The binder covers a mostly helical surface on a DNA-binding helix-turn-helix protein from Anaerococcus, where aromatic and other oily side chains lie among charged ones.

The target sequence: MKDRIKKIRKTLGLSGEKFGENIGLKRSSISQLETGTNNPTDQVIKSICLAYNVNENWLRTGNGEMFIETKDSFLDSISKQFNLEELDVKILESYIDLPPEKRQVIKDYLKSLNK

The starting design, a three-helix minibinder of 66 residues: SKEQKDALIDLLTYIDLSLPLIDARARGAPKSEIRRAKNAVEEILKTKGPSIQLAGKPGVARILFQ

Computed backbone of the complex, before any changes:
Amino acid sequence: MKDRIKKIRKTLGLSGEKFGENIGLKRSSISQLETGTNNPTDQVIKSICLAYNVNENWLRTGNGEMFIETKDSFLDSISKQFNLEELDVKILESYIDLPPEKRQVIKDYLKSLNK
Amino acid sequence: SKEQKDALIDLLTYIDLSLPLIDARARGAPKSEIRRAKNAVEEILKTKGPSIQLAGKPGVARILFQ
């Protein structure tokens, strides 16, 4: 896992300080994760995946692609990140399949409910 | 609540900005296109990250029907 965390940062061209800034960690904490001095918590793993669109299964196991490249992998990542129920997943799946114009209509509707 | 509905809107915006990035990577688009799409995602997370996390606590369906 330590090698894959470093690979993410290097692939993105980020310093340890910048990489940590987007996930709420100091440069020293990133160094400790990359050397294996500390193991990342589940929260840290999820923060990396959310901030950088990384495939959690790849980060944990090395299987698959480093970055999310399909709508299905993205939906799976969101479902796990937020512990979504099956109905919530189906709602988001339908939303993602909509053309951009219709997605905007749905967001405008939700904004109108806040009046 | 209003805060929960705003959080759902922010989550949907994160999704809307992430989909072009995912598509660009799948197509092997030019690095400039991928960089621009990535910057948009980074900006929403910087400004709305806590709000997006809040959207996950209640179910998406519960937020819609409040």
């Amino acid at each position: 896992m330590k090698d894959r965390i470093k690979k993410i940062r290097k692939t993105l061209g980020l310093s340890g300080e910048k990489f940590g800034e987007n996930i709420g960690l100091k440069r020293s904490s990133i160094s400790q994760l990359e050397t294996g001095t500390n193991n990342p918590t589940d929260q840290v793993i999820k923060s990396i995946c959310l901030a950088y669109n990384v495939n959690e299964n790849w980060l944990r196991t090395g299987n698959g692609e480093m970055f999310i490249e399909t709508k299905d992998s993205f939906l799976d990542s969101i479902s796990k990140q937020f512990n979504l129920e099956e109905l919530d997943v189906k709602i988001l799946e339908s939303y993602i399949d909509l053309p951009p114009e219709k997605r905007q209509v749905i967001k405008d509707y939700l904004k109108s409910l806040n009046k | 609540s209003k805060e929960q509905k705003d959080a759902l809107i922010d989550l949907l915006t994160y999704i809307d900005l992430s989909l072009p990035l995912i598509d660009a990577r799948a197509r092997g688009a030019p690095k400039s296109e991928i960089r621009r799409a990535k910057n948009a995602v980074e900006e929403i997370l910087k400004t709305k990250g806590p709000s997006i996390q809040l959207a996950g606590k209640p179910g998406v369906a519960r937020i819609l029907f409040q």

All structures and binding effects here are computed rather than measured, so they may be mistaken. Each mutant is made from the running best, and its swaps carry forward only if it improves on that design.

## Mutant 1: L11I+L12Y

Q: On binder helix 1, L11 rests on target F82, and L12 on target Y95 and K107. What does L11I+L12Y do?

A: Predicted affinity is lower, and no reliable pose emerges. Tyrosine may be too bulky for the leucine's place, though either swap could be responsible.

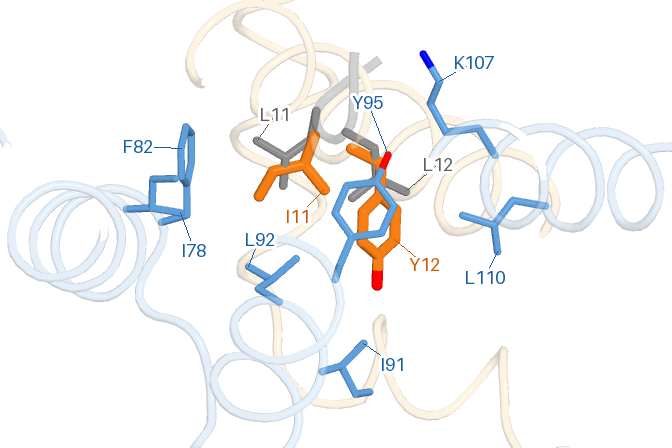
L11I+L12Y near target F82, Y95 and K107, with old side chains gray, new ones orange and target residues blue. In every panel, a dashed line is a polar contact in that particular model; the text goes by what most predictions agree on, which may be fewer bonds.

## Mutant 2: L12M+D16E+G56Y+L64W

Q: Binder D16 hydrogen-bonds to target Y95 and forms salt bridges with target R103 and K107. Binder G56 grazes target F82, while L64 meets target I91 and L110. How does L12M+D16E+G56Y+L64W fare?

A: It is expected to be a weaker binder. Its placement is uncertain, but several larger side chains could crowd the interface.

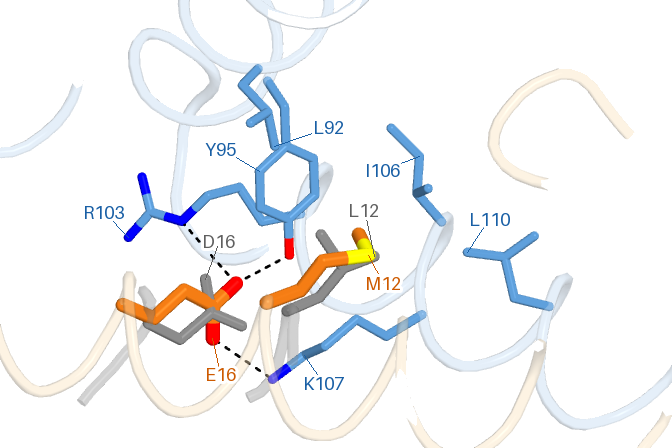
L12M+D16E beside target Y95, R103 and K107.

## Mutant 3: Y14N+L21Q

Q: Binder Y14 lies against target L50, F74 and I78, hydrogen-bonding to the target's L50 backbone and N53. Binder L21 brushes that same N53. What about Y14N+L21Q?

A: Predicted binding is much weaker, with no dependable pose. Small, polar asparagine probably cannot replace a broad ring on this oily patch, although it is not tested alone.

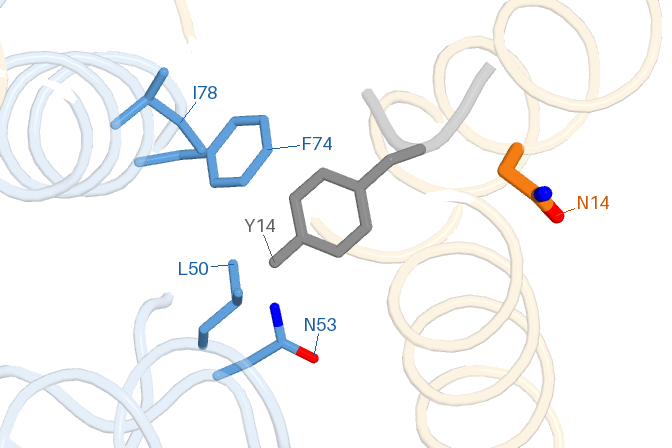
Y14N laid onto the earlier pose, among target L50, N53, F74 and I78.

## Mutant 4: D6R+I9L

Q: Early in helix 1, D6 hydrogen-bonds to target N114, and I9 touches target L110 and K111. Does D6R+I9L matter?

A: Predicted affinity is about the same. Binder R6 has no lasting partner, and L9 sits against target K107 and K111. Binder T13 also loses its hydrogen bond to target K107, and Y14 its bond to target N53, suggesting that these are dispensable.

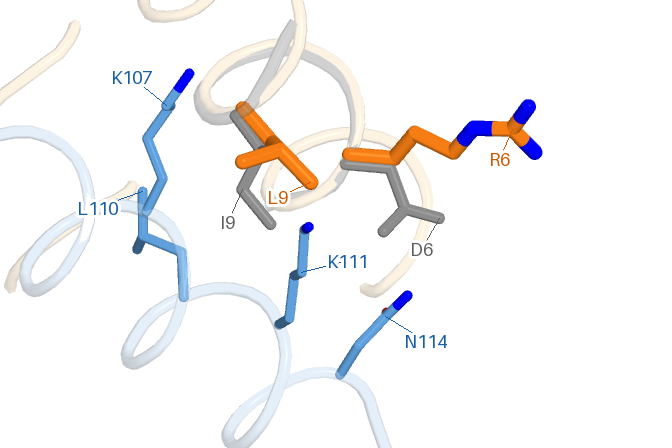
D6R+I9L with target K107, L110, K111 and N114.

## Mutant 5: K2R+D6Y+L11A+R25L

Q: Binder K2 and D6 meet target N114, L11 meets target F82, and R25 leans on target F67. What follows from K2R+D6Y+L11A+R25L?

A: Predicted affinity is far lower. The binder cannot be placed reliably, so contacts offer no explanation.

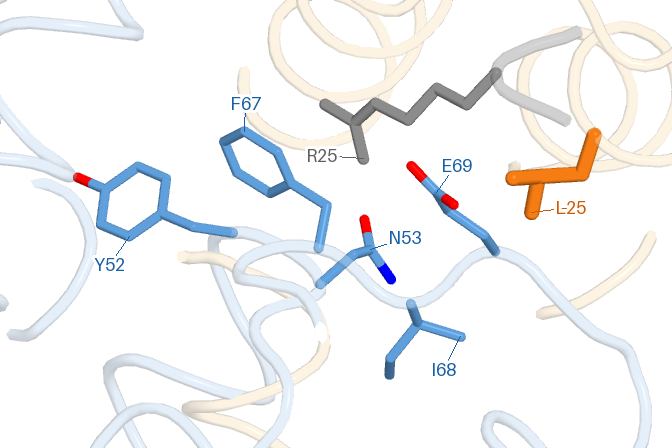
R25L laid onto the earlier pose, near target Y52, F67 and E69.

## Mutant 6: D16E+S18L+A26S+Q53N

Q: Near the salt-bridging D16, binder S18 touches target F74. Binder A26 skims target E69, and Q53 skims target L50, Q81 and F82. How does D16E+S18L+A26S+Q53N compare?

A: This is expected to be a much weaker binder, and its pose is unresolved. Glutamate keeps the charge but may misalign the salt bridges, or leucine may crowd target F74.

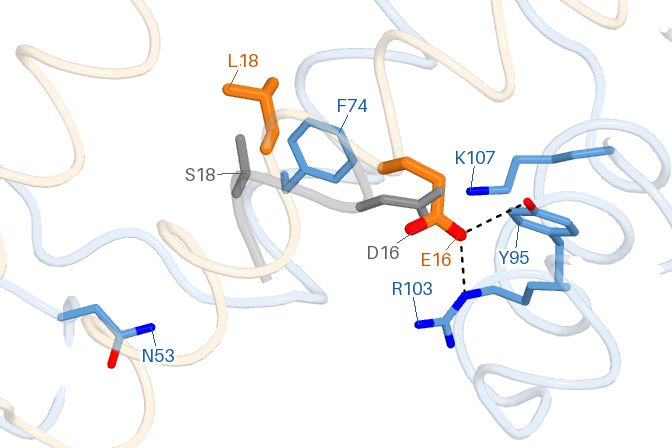
D16E+S18L with target F74, Y95, R103 and K107.

## Mutant 7: R25K+G56A

Q: Binder R25 rests on target F67, and G56, in helix 2, just reaches target F82. What does R25K+G56A bring?

A: Predicted binding is essentially unchanged. Binder A56 now presses on target F82, but K25 only grazes target E65 and E69. Binder L11 leaves target F82 and Y14 leaves target L50, so gains and losses may cancel.

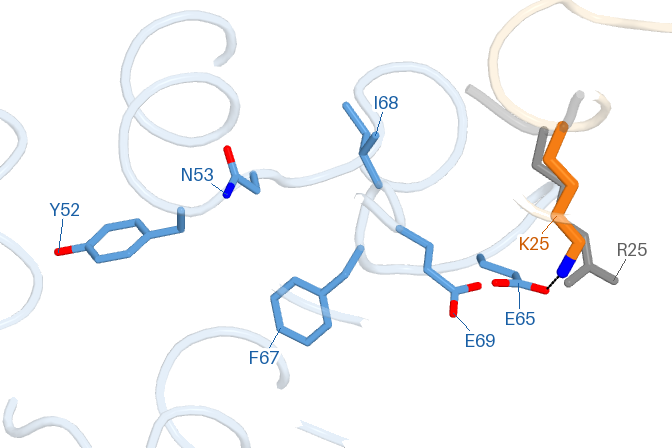
R25K near target E65, F67 and E69.

## Mutant 8: K5S+L12W+R25V+V60N

Q: Binder K5 touches target N114, L12 target Y95 and K107, and R25 target F67. In helix 3, V60 lies on target D88 and L92, its backbone hydrogen-bonded to the former. What about K5S+L12W+R25V+V60N?

A: Predicted binding is far weaker, without a trustworthy pose. An oversized tryptophan and a polar group facing target L92 are both plausible causes.

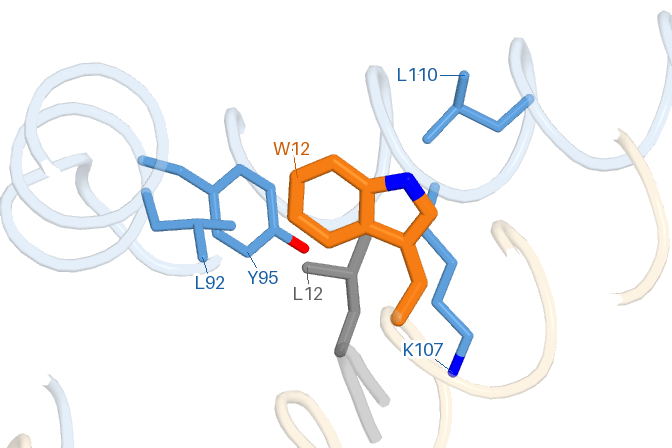
L12W among target L92, Y95, K107 and L110.

## Mutant 9: Q4K+K5I

Q: Binder Q4 has no regular partner, and K5 touches target N114. What does Q4K+K5I do?

A: Predicted affinity is higher, and this becomes the running best. Binder I5 reaches target L110 and L113 as well as N114, while K4 stays free. An oily side chain meeting leucines is the likely benefit, though the swaps are not separated.

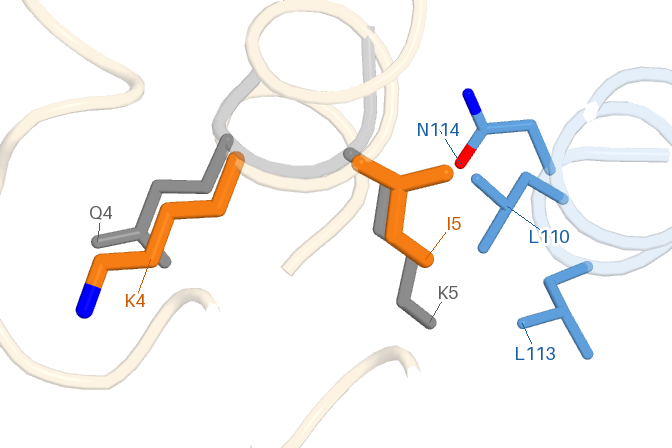
Q4K+K5I beside target L110, L113 and N114.

## Mutant 10: I9L+L64I

Q: Binder I9 contacts target L110 and K111, and L64, in helix 3, contacts target I91 and L110. How does I9L+L64I fare?

A: Predicted affinity holds about level. Binder L9 adds target K107, while I64 only brushes its old partners. Keeping both positions hydrophobic may be enough.

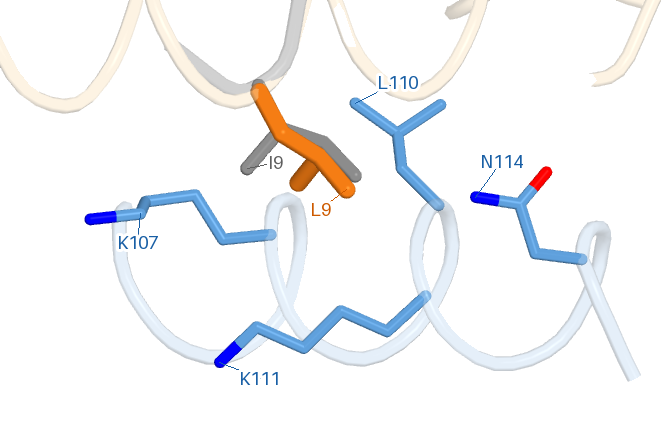
I9L with target K107, L110 and K111.

## Mutant 11: D6Q+D16Y+S18V+I22K

Q: Binder D6 bonds to target N114, D16 to target Y95, R103 and K107, and S18 touches target F74. Binder I22 nestles against target I68, E69, T70 and F74. What comes of D6Q+D16Y+S18V+I22K?

A: A much weaker binder is expected, with no clear pose. Tyrosine cannot form the aspartate's salt bridges, and lysine brings charge to a packed site; either could hurt.

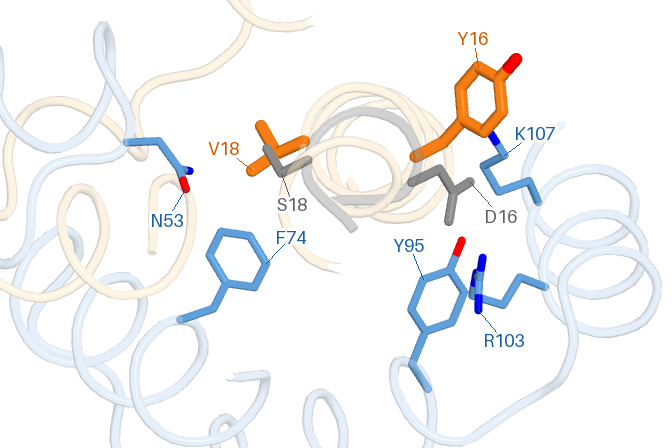
D16Y+S18V laid onto the earlier pose, by target F74, Y95, R103 and K107.

## Mutant 12: K2D+L8D+T13A+I63V

Q: Binder K2 touches target N114, and T13 hydrogen-bonds to target K107. Binder L8 rests on target L110, which binder I63 grazes. What about K2D+L8D+T13A+I63V?

A: There is little change in predicted binding. Binder D2, D8 and A13 lose most or all contact. Perhaps in compensation, V63 settles on target L110, A55 on target F82, and E42 hydrogen-bonds to target N22.

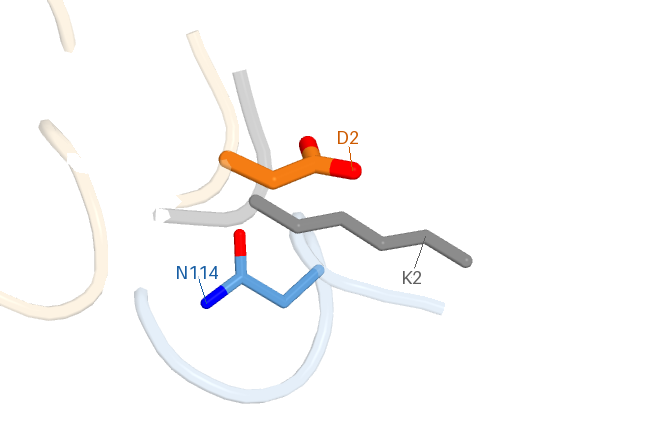
K2D beside target N114.

## Mutant 13: L8V+L21M+E42Q+L45I

Q: Binder L8 meets target L110, and L21 target N53. In helix 2, E42 skims target N22, A51 and Y52, while L45 covers target L50 and A51. Does L8V+L21M+E42Q+L45I shift anything?

A: It is expected to bind about equally well. Binder M21 and I45 keep the same partners, V8 loosens, and Q42 lies against target N22 and Y52. These mild swaps seem to preserve the fit.

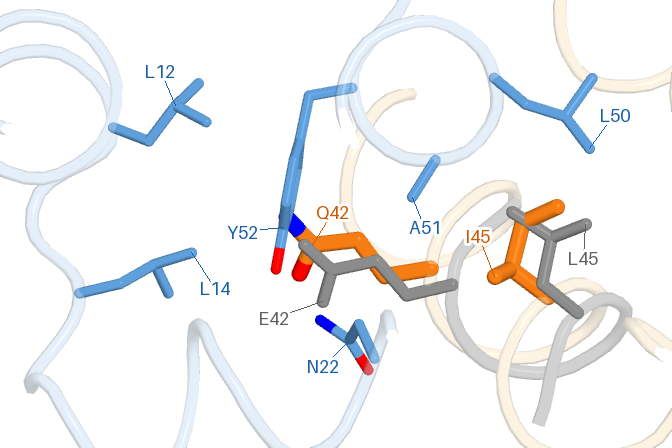
E42Q+L45I with target N22, L50, A51 and Y52.

## Mutant 14: E42R+L45D+I63A+L64Q

Q: Binder E42 and I63 make only glancing contact, whereas L45 covers target L50 and A51, and L64 target I91 and L110. What does E42R+L45D+I63A+L64Q do?

A: Predicted binding is weaker, and the pose moves. Binder R42 hydrogen-bonds to target N22, but D45, A63 and Q64 lose touch. Polar replacements for the leucines probably suit these oily patches poorly.

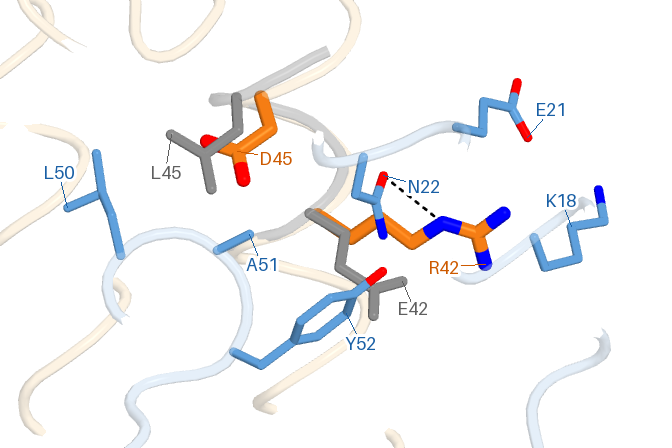
E42R+L45D near target N22, L50 and A51.

## Mutant 15: L12Y+L19A

Q: Binder L12 sits against target Y95 and K107, and L19 against target F74 and I96. How does L12Y+L19A compare?

A: Predicted affinity is much lower, and the binder has no settled position. Tyrosine may overfill one site while alanine leaves a hollow in the other.

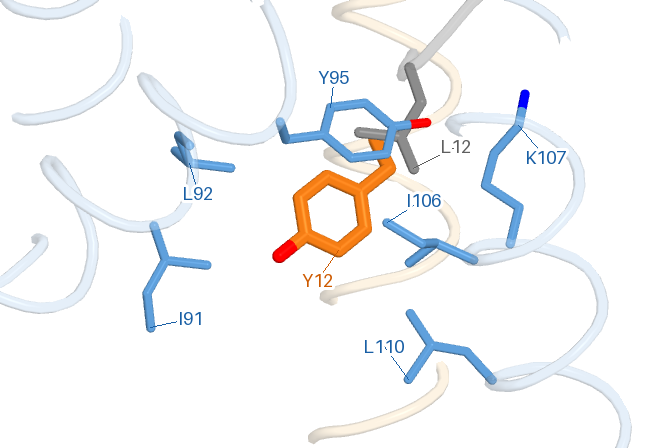
L12Y among target L92, Y95, K107 and L110.

## Mutant 16: I15R+D16E

Q: Binder I15 tucks among target F74, L92, Y95 and I96, and D16 pairs with target R103 and K107. What follows from I15R+D16E?

A: Predicted binding is much weaker. No reliable pose is available, but burying arginine in a hydrophobic pocket is probably costly. D16E may contribute too, since every mutant carrying it falls behind.

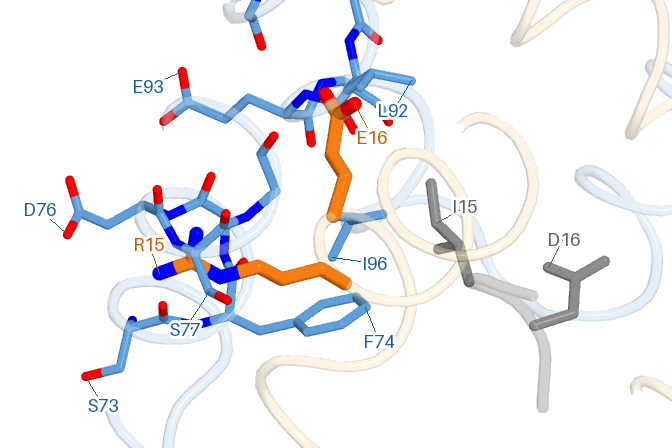
I15R+D16E laid onto the earlier pose, near target F74, I78, L92 and I96.

## Mutant 17: D6E+E43R+G56A+P58H

Q: Binder D6 hydrogen-bonds to target N114. In helix 2, E43 has no lasting partner, G56 grazes target F82 and L84, and P58 grazes target E85. What about D6E+E43R+G56A+P58H?

A: Predicted affinity is far higher, making this the running best. Binder A56 and Q53 press on target F82, I15 adds target I78, and V60 adds target I91. Binder K46 no longer sits near the like-charged target K18, while L11 leaves target F82 and Y14 leaves target I78.

Binder E6, R43 and H58 make little or no contact. Repacking and reduced repulsion may help, but G56A brings no gain alongside R25K, so no single swap earns the credit.

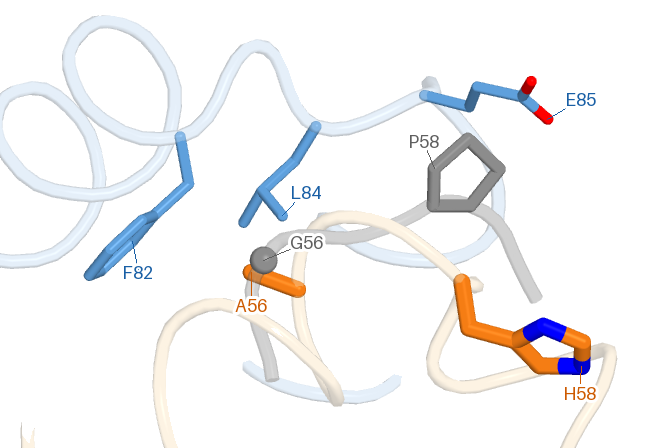
G56A+P58H beside target F82, L84 and E85.

## Mutant 18: L21M+A26Y+E42D+L64T

Q: Binder L21 now touches target N53, A26 target E69, and L64 target I91, while E42 hydrogen-bonds to target N22. How does L21M+A26Y+E42D+L64T fare?

A: It is expected to be a far weaker binder. Binder Y26 finds target I68, but M21, D42 and T64 all disengage. Since mutant 13 tolerates L21M, the shorter D42 and T64 or the bulky Y26 are likelier causes.

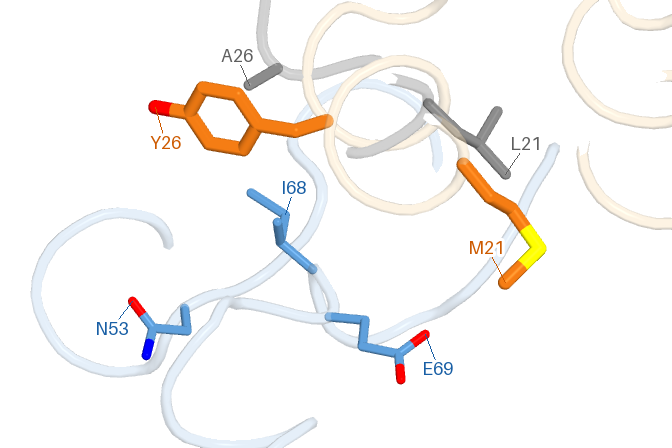
L21M+A26Y with target N53, I68 and E69.

## What this target wants

The overall best is mutant 17, carrying Q4K+K5I+D6E+E43R+G56A+P58H. Its predicted binding is far stronger than the starting design's, and its interface is modelled with confidence.

Its sequence: SKEKIEALIDLLTYIDLSLPLIDARARGAPKSEIRRAKNAVERILKTKGPSIQLAAKHGVARILFQ

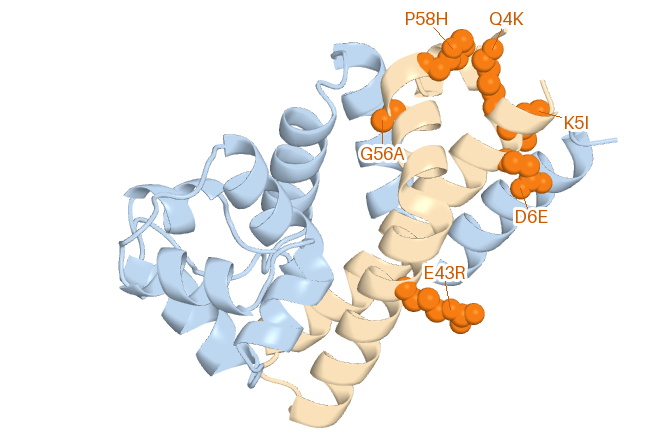
The final complex, with the target pale blue, the binder pale orange and side chains that differ from the start as orange spheres.

The predictions favor an oily face on binder helix 1, with L12, Y14, I15, L19 and I22 covering the region around target F74, Y95 and I96. Beside them, the short acid D16 pairs with target R103 and K107, and hydrophobic I5 extends the interface to target L110 and L113.

On the other binder helices, they favor aliphatic side chains at 45, 60 and 64, facing target L50, L92 and I91, and accommodate a small alanine at 56 against target F82. Binder positions 2, 6, 8, 9 and 13 appear more forgiving.

Because the swaps always come in groups, the cautions are inferences. The predictions favor avoiding large rings at binder position 12, shrinking 14 or 19, replacing D16 even with glutamate, and putting charged or polar side chains at 15, 22, 45, 60 or 64.